Designing a minibinder for a Desulfotomaculum glycosyl transferase

The surface covered by this binder combines a largely hydrophobic helix face, a neighboring beta strand and several loops. It belongs to a glycosyl transferase family 1 domain-containing protein from Desulfotomaculum copahuensis. All structures and outcomes described here are computed, not measured.

Target sequence: MVTENDKMLLKKINADINCYVIPNGVNISYFMPIEADEKIFPSIAYVSDMSGRHAIENIRNFYAHIFPLIKSAIPDIKLYLIGRNPAMEILKLSSDNSVVVTGYVDDIRLYLSRMTVFIAPMIIGTGIKNKVLEAMAMAKPIVTTSIGVQGIDVITGRDLIVANTINEFADSVIMLLNDEEQRKSLGLNARKLIEEKYSWNAITNELYSLFNDIINKLPK

Starting binder, 68 residues: SFKILISLLSDKAEVITVKDDEDISAEFYVRVYDKVFYTKFKKNDDGIIVEVEIVPEEEFEEVKKEKQ

The predicted pose of the binder on its target:
């Protein structure tokens, strides 16, 4: 899905460019599927810089309203909140034995490779979420909101799951935790989409095509 | 990063980097066939591209006047 802000930014160019979107690329040689020796099952992971008001609000909403439903169905669930600069409000969540607040980690890929389901429960925020793209590149099964996939051209149920209500989000996470074949299928499709459209090579090809389009419109 | 983008683009076209401020901004000239483009990308603090300039060589003098 392409945001209106992304289109407006592209229209400010001096060149005659028709609404092309140039998203951030993903380094698919660095972010790739990793077969972890020891998986953490059942687990859900959220990755963010945890100092920002949007991250705090999204995490608090998830923990208060969605996580209890998941924990009721899967009592041994672990929630991993992964990222630098956790605010005190986030640090306090670690008093819950089911919640791990990691702080800064050197290699996020090693953490994500061990996690069962990746979540992006965004209720506020704008722009493309690089952490969703990176998780897709690692072939992780993902549950997110429409806000969490802004600017990413996904098909829900194929590439990841988009869930916009408390009950939909919880039910989707529970389903994925109980269905290994669906987790693998979503992950493989997510990786394929990244390779086709969101790798830096794919982005470069799109940019090169844009230069050619401009040339074809120029007077001879 | 924009460094990766510029490197990959250099495999397809002649590219001259003017400025590469890591992942914040990049300015470069690129030749595609017989046409040269000035290109500038800039991200905000959230990593969102907020400025994309692509100026064909036919417009260099007009853009040069506007930036003075």
């Amino acid at each position: 899905m392409v945001t209106e802000n992304d289109k407006m930014l592209l229209k400010k160019i001096n060149a005659d460019i028709n609404c092309y979107v140039i998203p951030n690329g993903v380094n698919i040689s660095y972010f790739m599927p990793i077969e972890a020796d020891e998986k953490i099952f059942p687990s859900i992971a959220y990755v963010s810089d945890m100092s920002g008001r949007h991250a705090i609000e999204n995490i608090r909403n998830f923990y208060a309203h969605i996580f209890p439903l998941i924990k009721s169905a899967i009592p041994d669930i672990k929630l991993y909140l992964i990222g630098r600069n956790p605010a005190m409000e986030i640090l306090k969540l670690s008093s819950d034995n089911s919640v791990v607040v990691t702080g800064y980690v050197d290699d996020i890929r090693l953490y994500l490779s061990r996690m069962t389901v990746f979540i992006a429960p965004m209720i506020i925020g704008t722009g493309i979420k690089n952490k969703v793209l990176e998780a897709m590149a690692m072939a992780k099964p993902i549950v997110t909101t429409s806000i969490g996939v802004q600017g990413i051209d996904v098909i829900t149920g194929r590439d990841l799951i988009v869930a916009n209500t408390i009950n939909e989000f919880a039910d989707s996470v529970i389903m994925l935790l109980n269905d290994e074949e669906q987790r693998k299928s979503l992950g493989l499709n997510a990786r394929k989409l990244i390779e086709e459209k969101y790798s830096w090579n794919a982005i470069t090809n799109e940019l090169y095509s844009l230069f050619n389009d401009i040339i074809n419109k120029l007077p001879k | 990063s924009f460094k990766i983008l510029i490197s990959l683009l250099s495999d397809k076209a002649e590219v001259i980097t003017v400025k590469d401020d890591e992942d914040i901004s990049a300015e470069f000239y690129v030749r595609v066939y017989d046409k040269v483009f000035y290109t500038k990308f800039k991200k905000n603090d959230d990593g969102i591209i907020v400025e994309v300039e692509i100026v064909p060589e036919e417009e260099f003098e007009e853009v040069k006047k506007e930036k003075q």

Each variant is made from the best design so far, called the working design, and compared with it.

The binder's K12, in its first helix, lies against target T204 and Y208 and hydrogen bonds to N205. What happens when K12E reverses its charge?

Prediction: The variant is expected to be a weaker binder and is set aside. It has no reliable modelled pose, but a carboxylate may be a poor replacement for lysine's long carbon chain beside an aromatic ring.

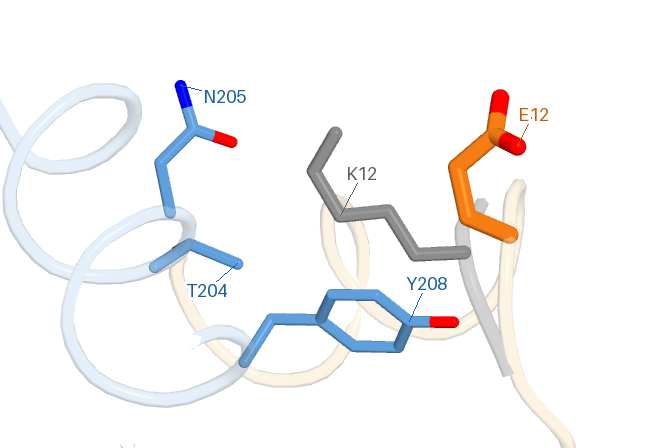
K12E overlaid on the earlier pose, with the old side chain gray, the new one orange and target T204, N205 and Y208 blue. Only one of the repeated predictions is pictured each time, with dashes for its possible hydrogen bonds; the text counts only contacts that most of the models share.

In the same helix, binder L5 rests on target W200 and T204. How does L5N, similar in size but polar, compare?

Prediction: It scores below the working design and cannot be placed with confidence. Burying an amide without hydrogen-bond partners is costly, which may be the trouble here.

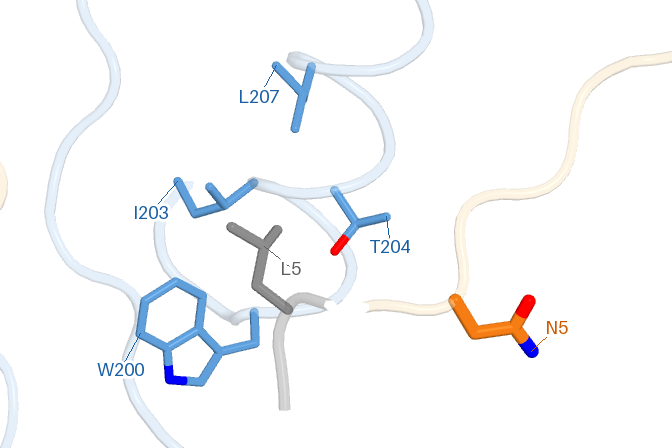
L5N overlaid on the earlier pose, with target W200, I203, T204 and L207.

L5F puts a ring at that same position. It comes with Y33M, at a loop residue grazing target N212 and I215; E53R, at a fourth-strand residue grazing target N14; and V63L, at a second-helix residue with no lasting contact. What do they do together?

Prediction: The combination is predicted to diminish binding, and its pose is uncertain. Phenylalanine might crowd the site, but no single substitution can be blamed.

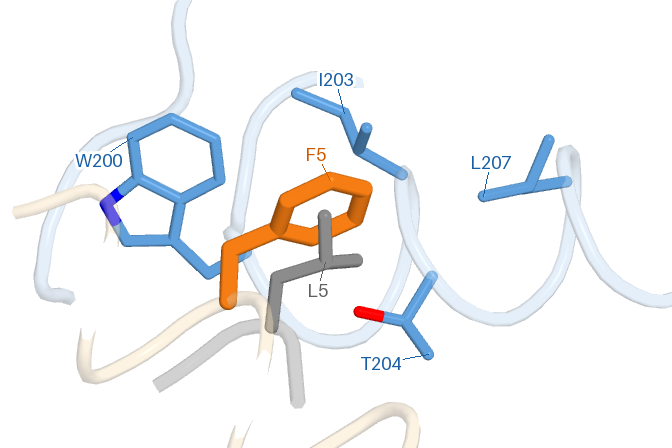
L5F with target W200, I203, T204 and L207.

Binder P56, in a loop, only brushes target L218, and E59, in the second helix, makes no consistent contact. Do P56S and E59D matter?

Prediction: The pair is predicted to be deleterious, with no dependable pose. The contacts do not explain this, though losing proline could loosen the loop.

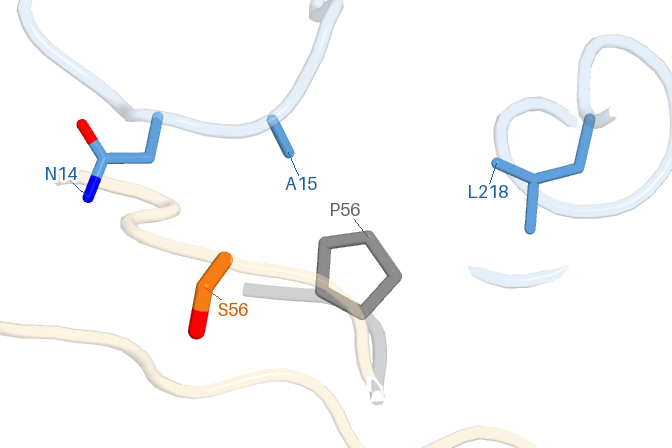
P56S overlaid on the earlier pose, with target N14, A15 and L218.

Back in the first helix, binder L8 sits against target W200, N201 and T204. What follows from L8I, which moves the side chain's branch closer to the backbone?

Prediction: This variant scores below the working design and lacks a clear pose. Since the residue stays hydrophobic, the starting interface may be sensitive to small changes of shape.

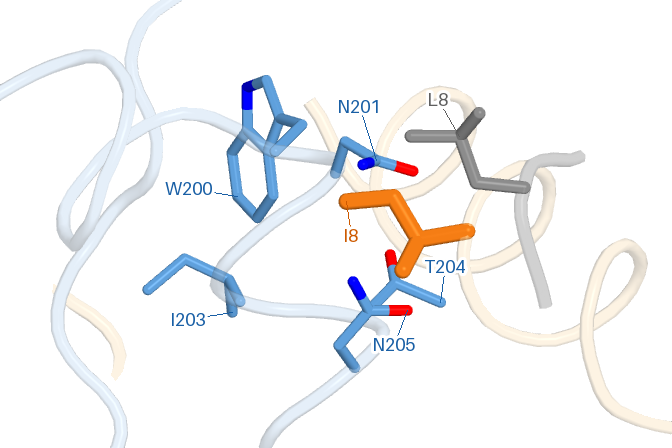
L8I overlaid on the earlier pose, with target W200, N201 and T204.

On the binder's second strand, V32 nestles among target Y208, F211 and I215. How does V32T, exchanging a methyl for a hydroxyl, fare?

Prediction: A weaker binder is expected, and no trustworthy pose emerges. The shape hardly changes, so the likely cost is a polar group in a hydrophobic patch.

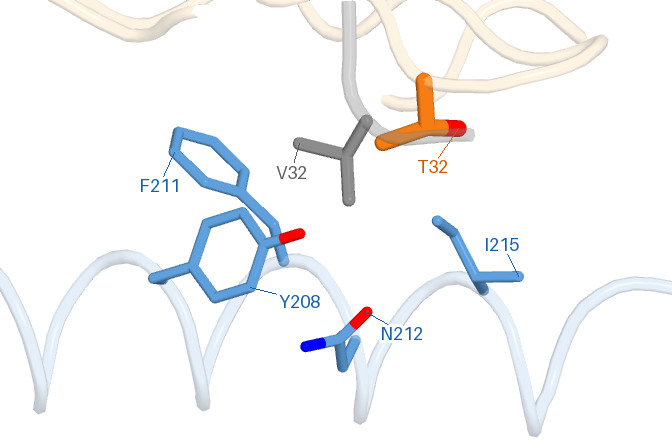
V32T overlaid on the earlier pose, with target Y208, F211, N212 and I215.

Binder K35, on the third strand, lies along target I215 and L218. What is the effect of K35P?

Prediction: It is predicted to diminish binding, so the starting sequence remains the working design. The pose is unresolved, but proline lacks both lysine's reach and a backbone NH, and may distort the strand.

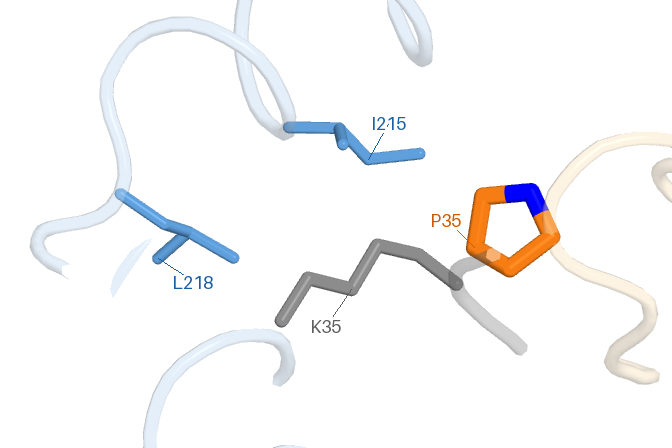
K35P with target I215 and L218.

The fourth strand's E53 makes only glancing contact with target N14. What does E53Q do by removing its charge?

Prediction: The variant scores far above the working design and replaces it. The pose shifts and Q53 meets target C19. Binder V50, V52 and I54 form backbone hydrogen bonds with target I22, Y20 and N18, respectively, while binder G47 loses its bond to target N24. Removing the charge plausibly lets the fourth strand approach and pair with the target's strand.

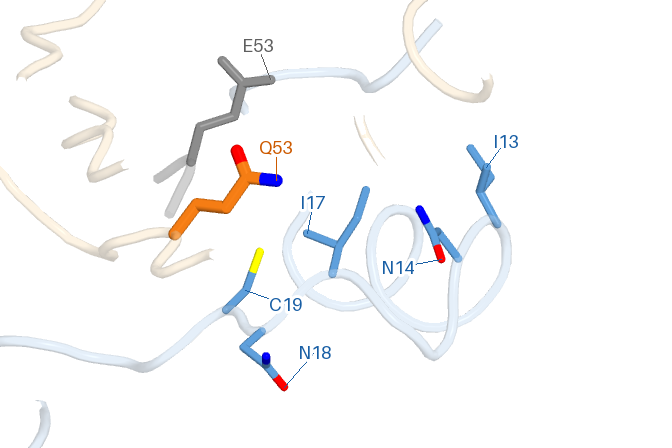
E53Q with target N14, I17, N18 and C19.

Binder L8 contacts target W200, N201 and T204, while F37, on the third strand, covers target F211, I214 and I215. Binder K40, on that strand, has no steady partner, and E58, in the second helix, skims target L218. What comes of combining L8W, F37E, K40G and E58R?

Prediction: This is expected to be a much weaker binder, without a credible pose, and is dropped. A charge replacing F37's hydrophobic ring is one suspect, though tryptophan's bulk or glycine's flexibility could also contribute.

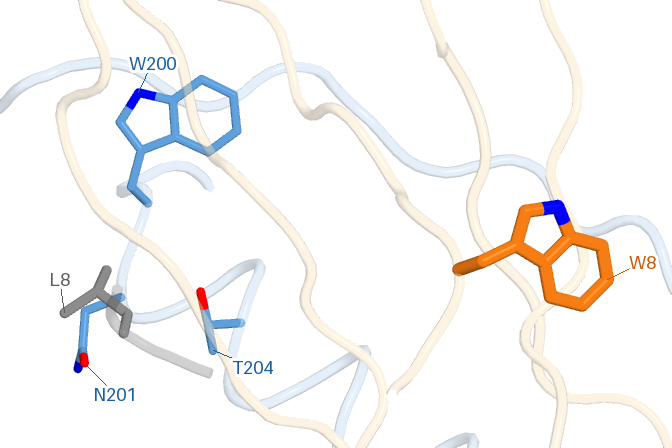
L8W overlaid on the earlier pose, with target W200, N201 and T204.

In the binder's first helix, L9 presses on target T204 and F211. In its second, E66 just reaches target I17. How do L9N and E66S change things?

Prediction: They are predicted to be strongly deleterious and are not kept. The placement is uncertain. Losing leucine's nonpolar packing seems the likelier cause, though the substitutions are not tested separately.

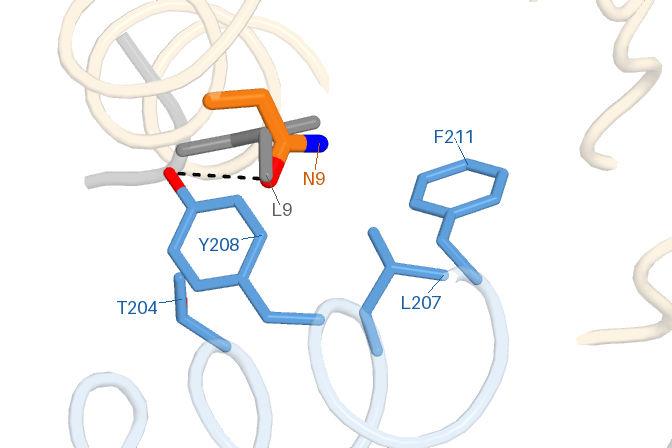
L9N with target T204, L207, Y208 and F211.

Binder V52 both leans on target Y20 and bonds to its backbone. Binder S1, at the chain's tip, grazes target W200, while K40 and K42 on the third strand make no regular contact. What is the result of S1G, K40V, K42I and V52I together?

Prediction: The variant scores below the working design. I52 keeps the backbone bond but packs against target I22 instead. Binder L5 gains target L207, binder E51 takes over target C19 from Q53, and binder V50 loses its backbone bond to target I22. Disturbed strand pairing may outweigh the added packing.

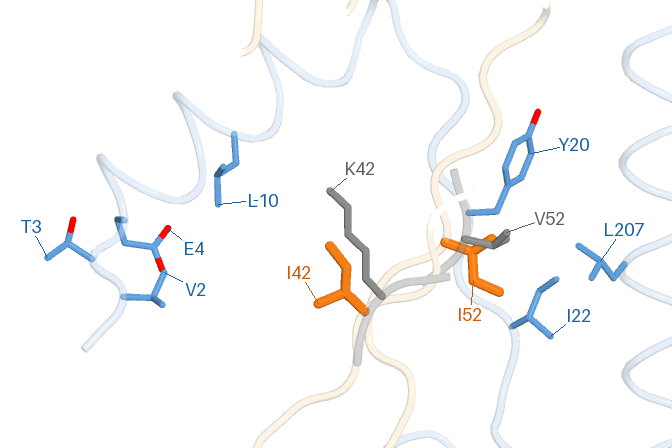
V52I and K42I with target residues including L10, Y20, I22 and L207.

Near the start of the first helix, binder I4 rests against target W200. What happens when I4E puts a charge there?

Prediction: I4E is predicted to boost binding and joins E53Q in the working design. E4 still lies against W200 and now hydrogen bonds to it, probably through the indole NH, which may account for the gain. The pose shifts again: binder L9 reaches target Y208, and binder D45 and I48 make backbone bonds to target I128 and I22. The backbone bonds from binder V50 to target I22 and from binder V52 to target Y20 are lost, as is Q53's contact with target C19.

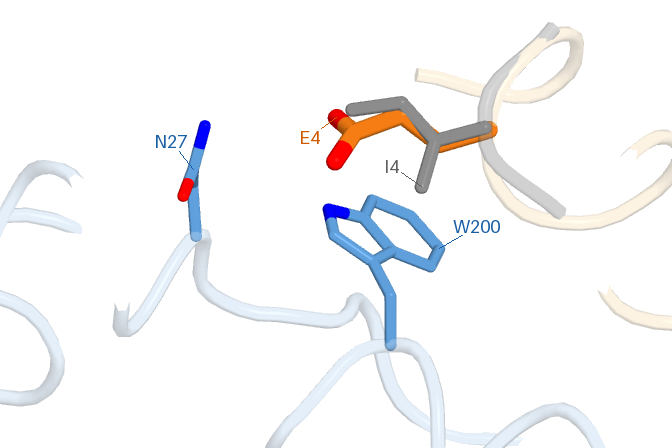
I4E with target N27 and W200.

Binder loop residue Y33 lightly touches target N212 and I215, and I49 on the fourth strand does the same with target C19 and Y20. Where do Y33E and I49H lead?

Prediction: The pair is predicted to be beneficial, and both are carried forward. E33 remains peripheral, whereas H49 settles against target V21 and binder V52 gains contact with target Y20. This suggests a closer fit along the strand, without isolating either substitution.

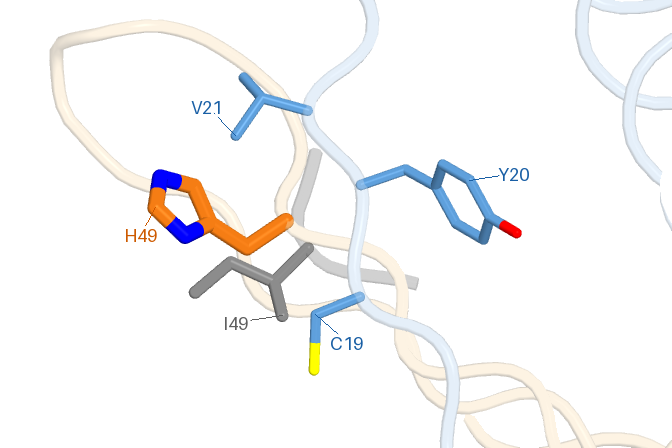
I49H with target C19, Y20 and V21.

With binder L8 on target W200, N201 and T204, and binder H49 on target V21, what do L8I and H49E do?

Prediction: Together they are predicted to be about neutral, and neither is adopted. I8 keeps leucine's partners, while E49 only skims target Y20 and V21. Unless the effects cancel, this pose seems more tolerant of isoleucine than the starting one, and the histidine contact seems dispensable.

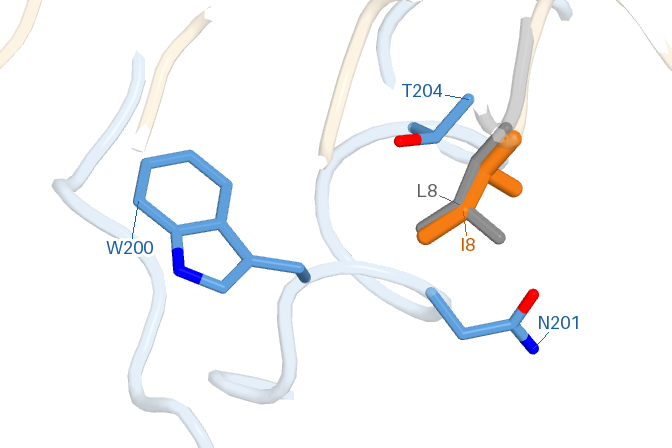
L8I with target W200, N201 and T204.

E59, in the binder's second helix, now brushes the target's K12. What does shortening it with E59D do on its own?

Prediction: The variant scores about level with the working design, which stays as it is. D59 has no persistent contact, and binder I54 picks up target I214. So marginal a position probably contributes little.

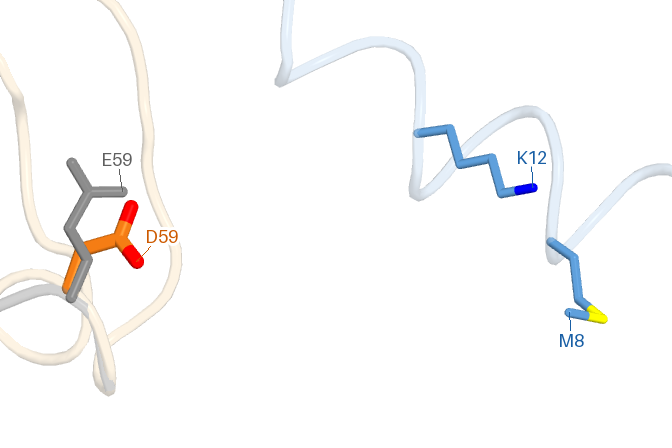
E59D with target M8 and K12.

Binder L5 touches target W200, and L8 spans target W200, N201 and T204. Binder K12 bonds to target N205 and lies on Y208, while third-strand F41 meets target L207. How do L5I, L8I, K12M and F41L fare together?

Prediction: The variant is expected to be a stronger binder and becomes the working design. I5 and I8 retain their partners, M12 keeps Y208 without the hydrogen bond, and L41 has no stable contact. Binder V50 gains packing against target Y20. A more hydrophobic helix face and less bulk at position 41 may help the binder settle, but the contacts offer no clear explanation.

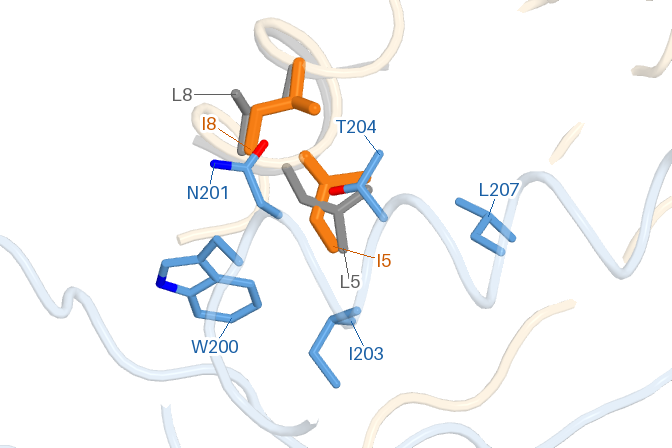
L8I and L5I with target W200, N201, I203, T204 and L207.

This is the best design overall. It carries I4E, L5I, L8I, K12M, Y33E, F41L, I49H and E53Q, scores far above the start and has a confidently modelled interface.

Final sequence: SFKEIISILSDMAEVITVKDDEDISAEFYVRVEDKVFYTKLKKNDDGIHVEVQIVPEEEFEEVKKEKQ

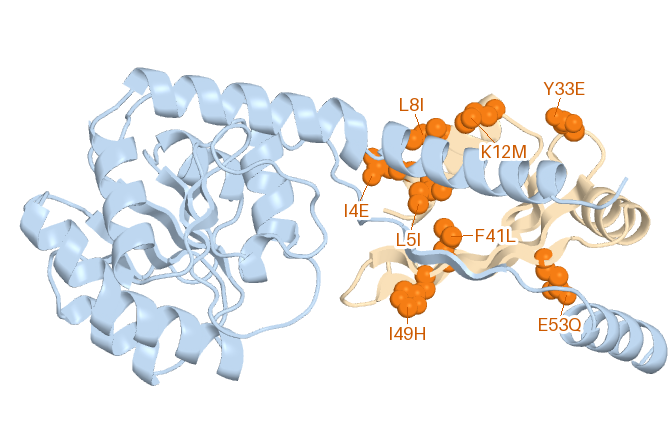
The final complex, with the target pale blue, the binder pale orange and the substituted side chains as orange spheres.

The predictions favor a binder that covers the target's helix with nonpolar side chains. Aliphatic residues at binder positions 5, 8 and 9 and methionine at 12 follow the surface from target W200 to F211. Binder V30, V32, F37 and the carbon chain of K35 extend that cover toward target L218. At the other end, glutamate at binder position 4 supplies a hydrogen bond to target W200.

They also favor backbone pairing with the target's strand, with neutral glutamine preferred to glutamate at binder position 53. In the final model, binder I48, V50 and V52 pair with target I22, Y20 and N18, a register two residues from the one first seen, and their side chains add hydrophobic packing. Q53 bonds to the backbone of target K12 and rests on A15 and I17.

The predictions argue against small polar residues at binder positions 5 and 32, glutamate at 12 and proline at 35. Polar replacements for L9 and F37 also look best avoided, although that evidence comes only from combined substitutions.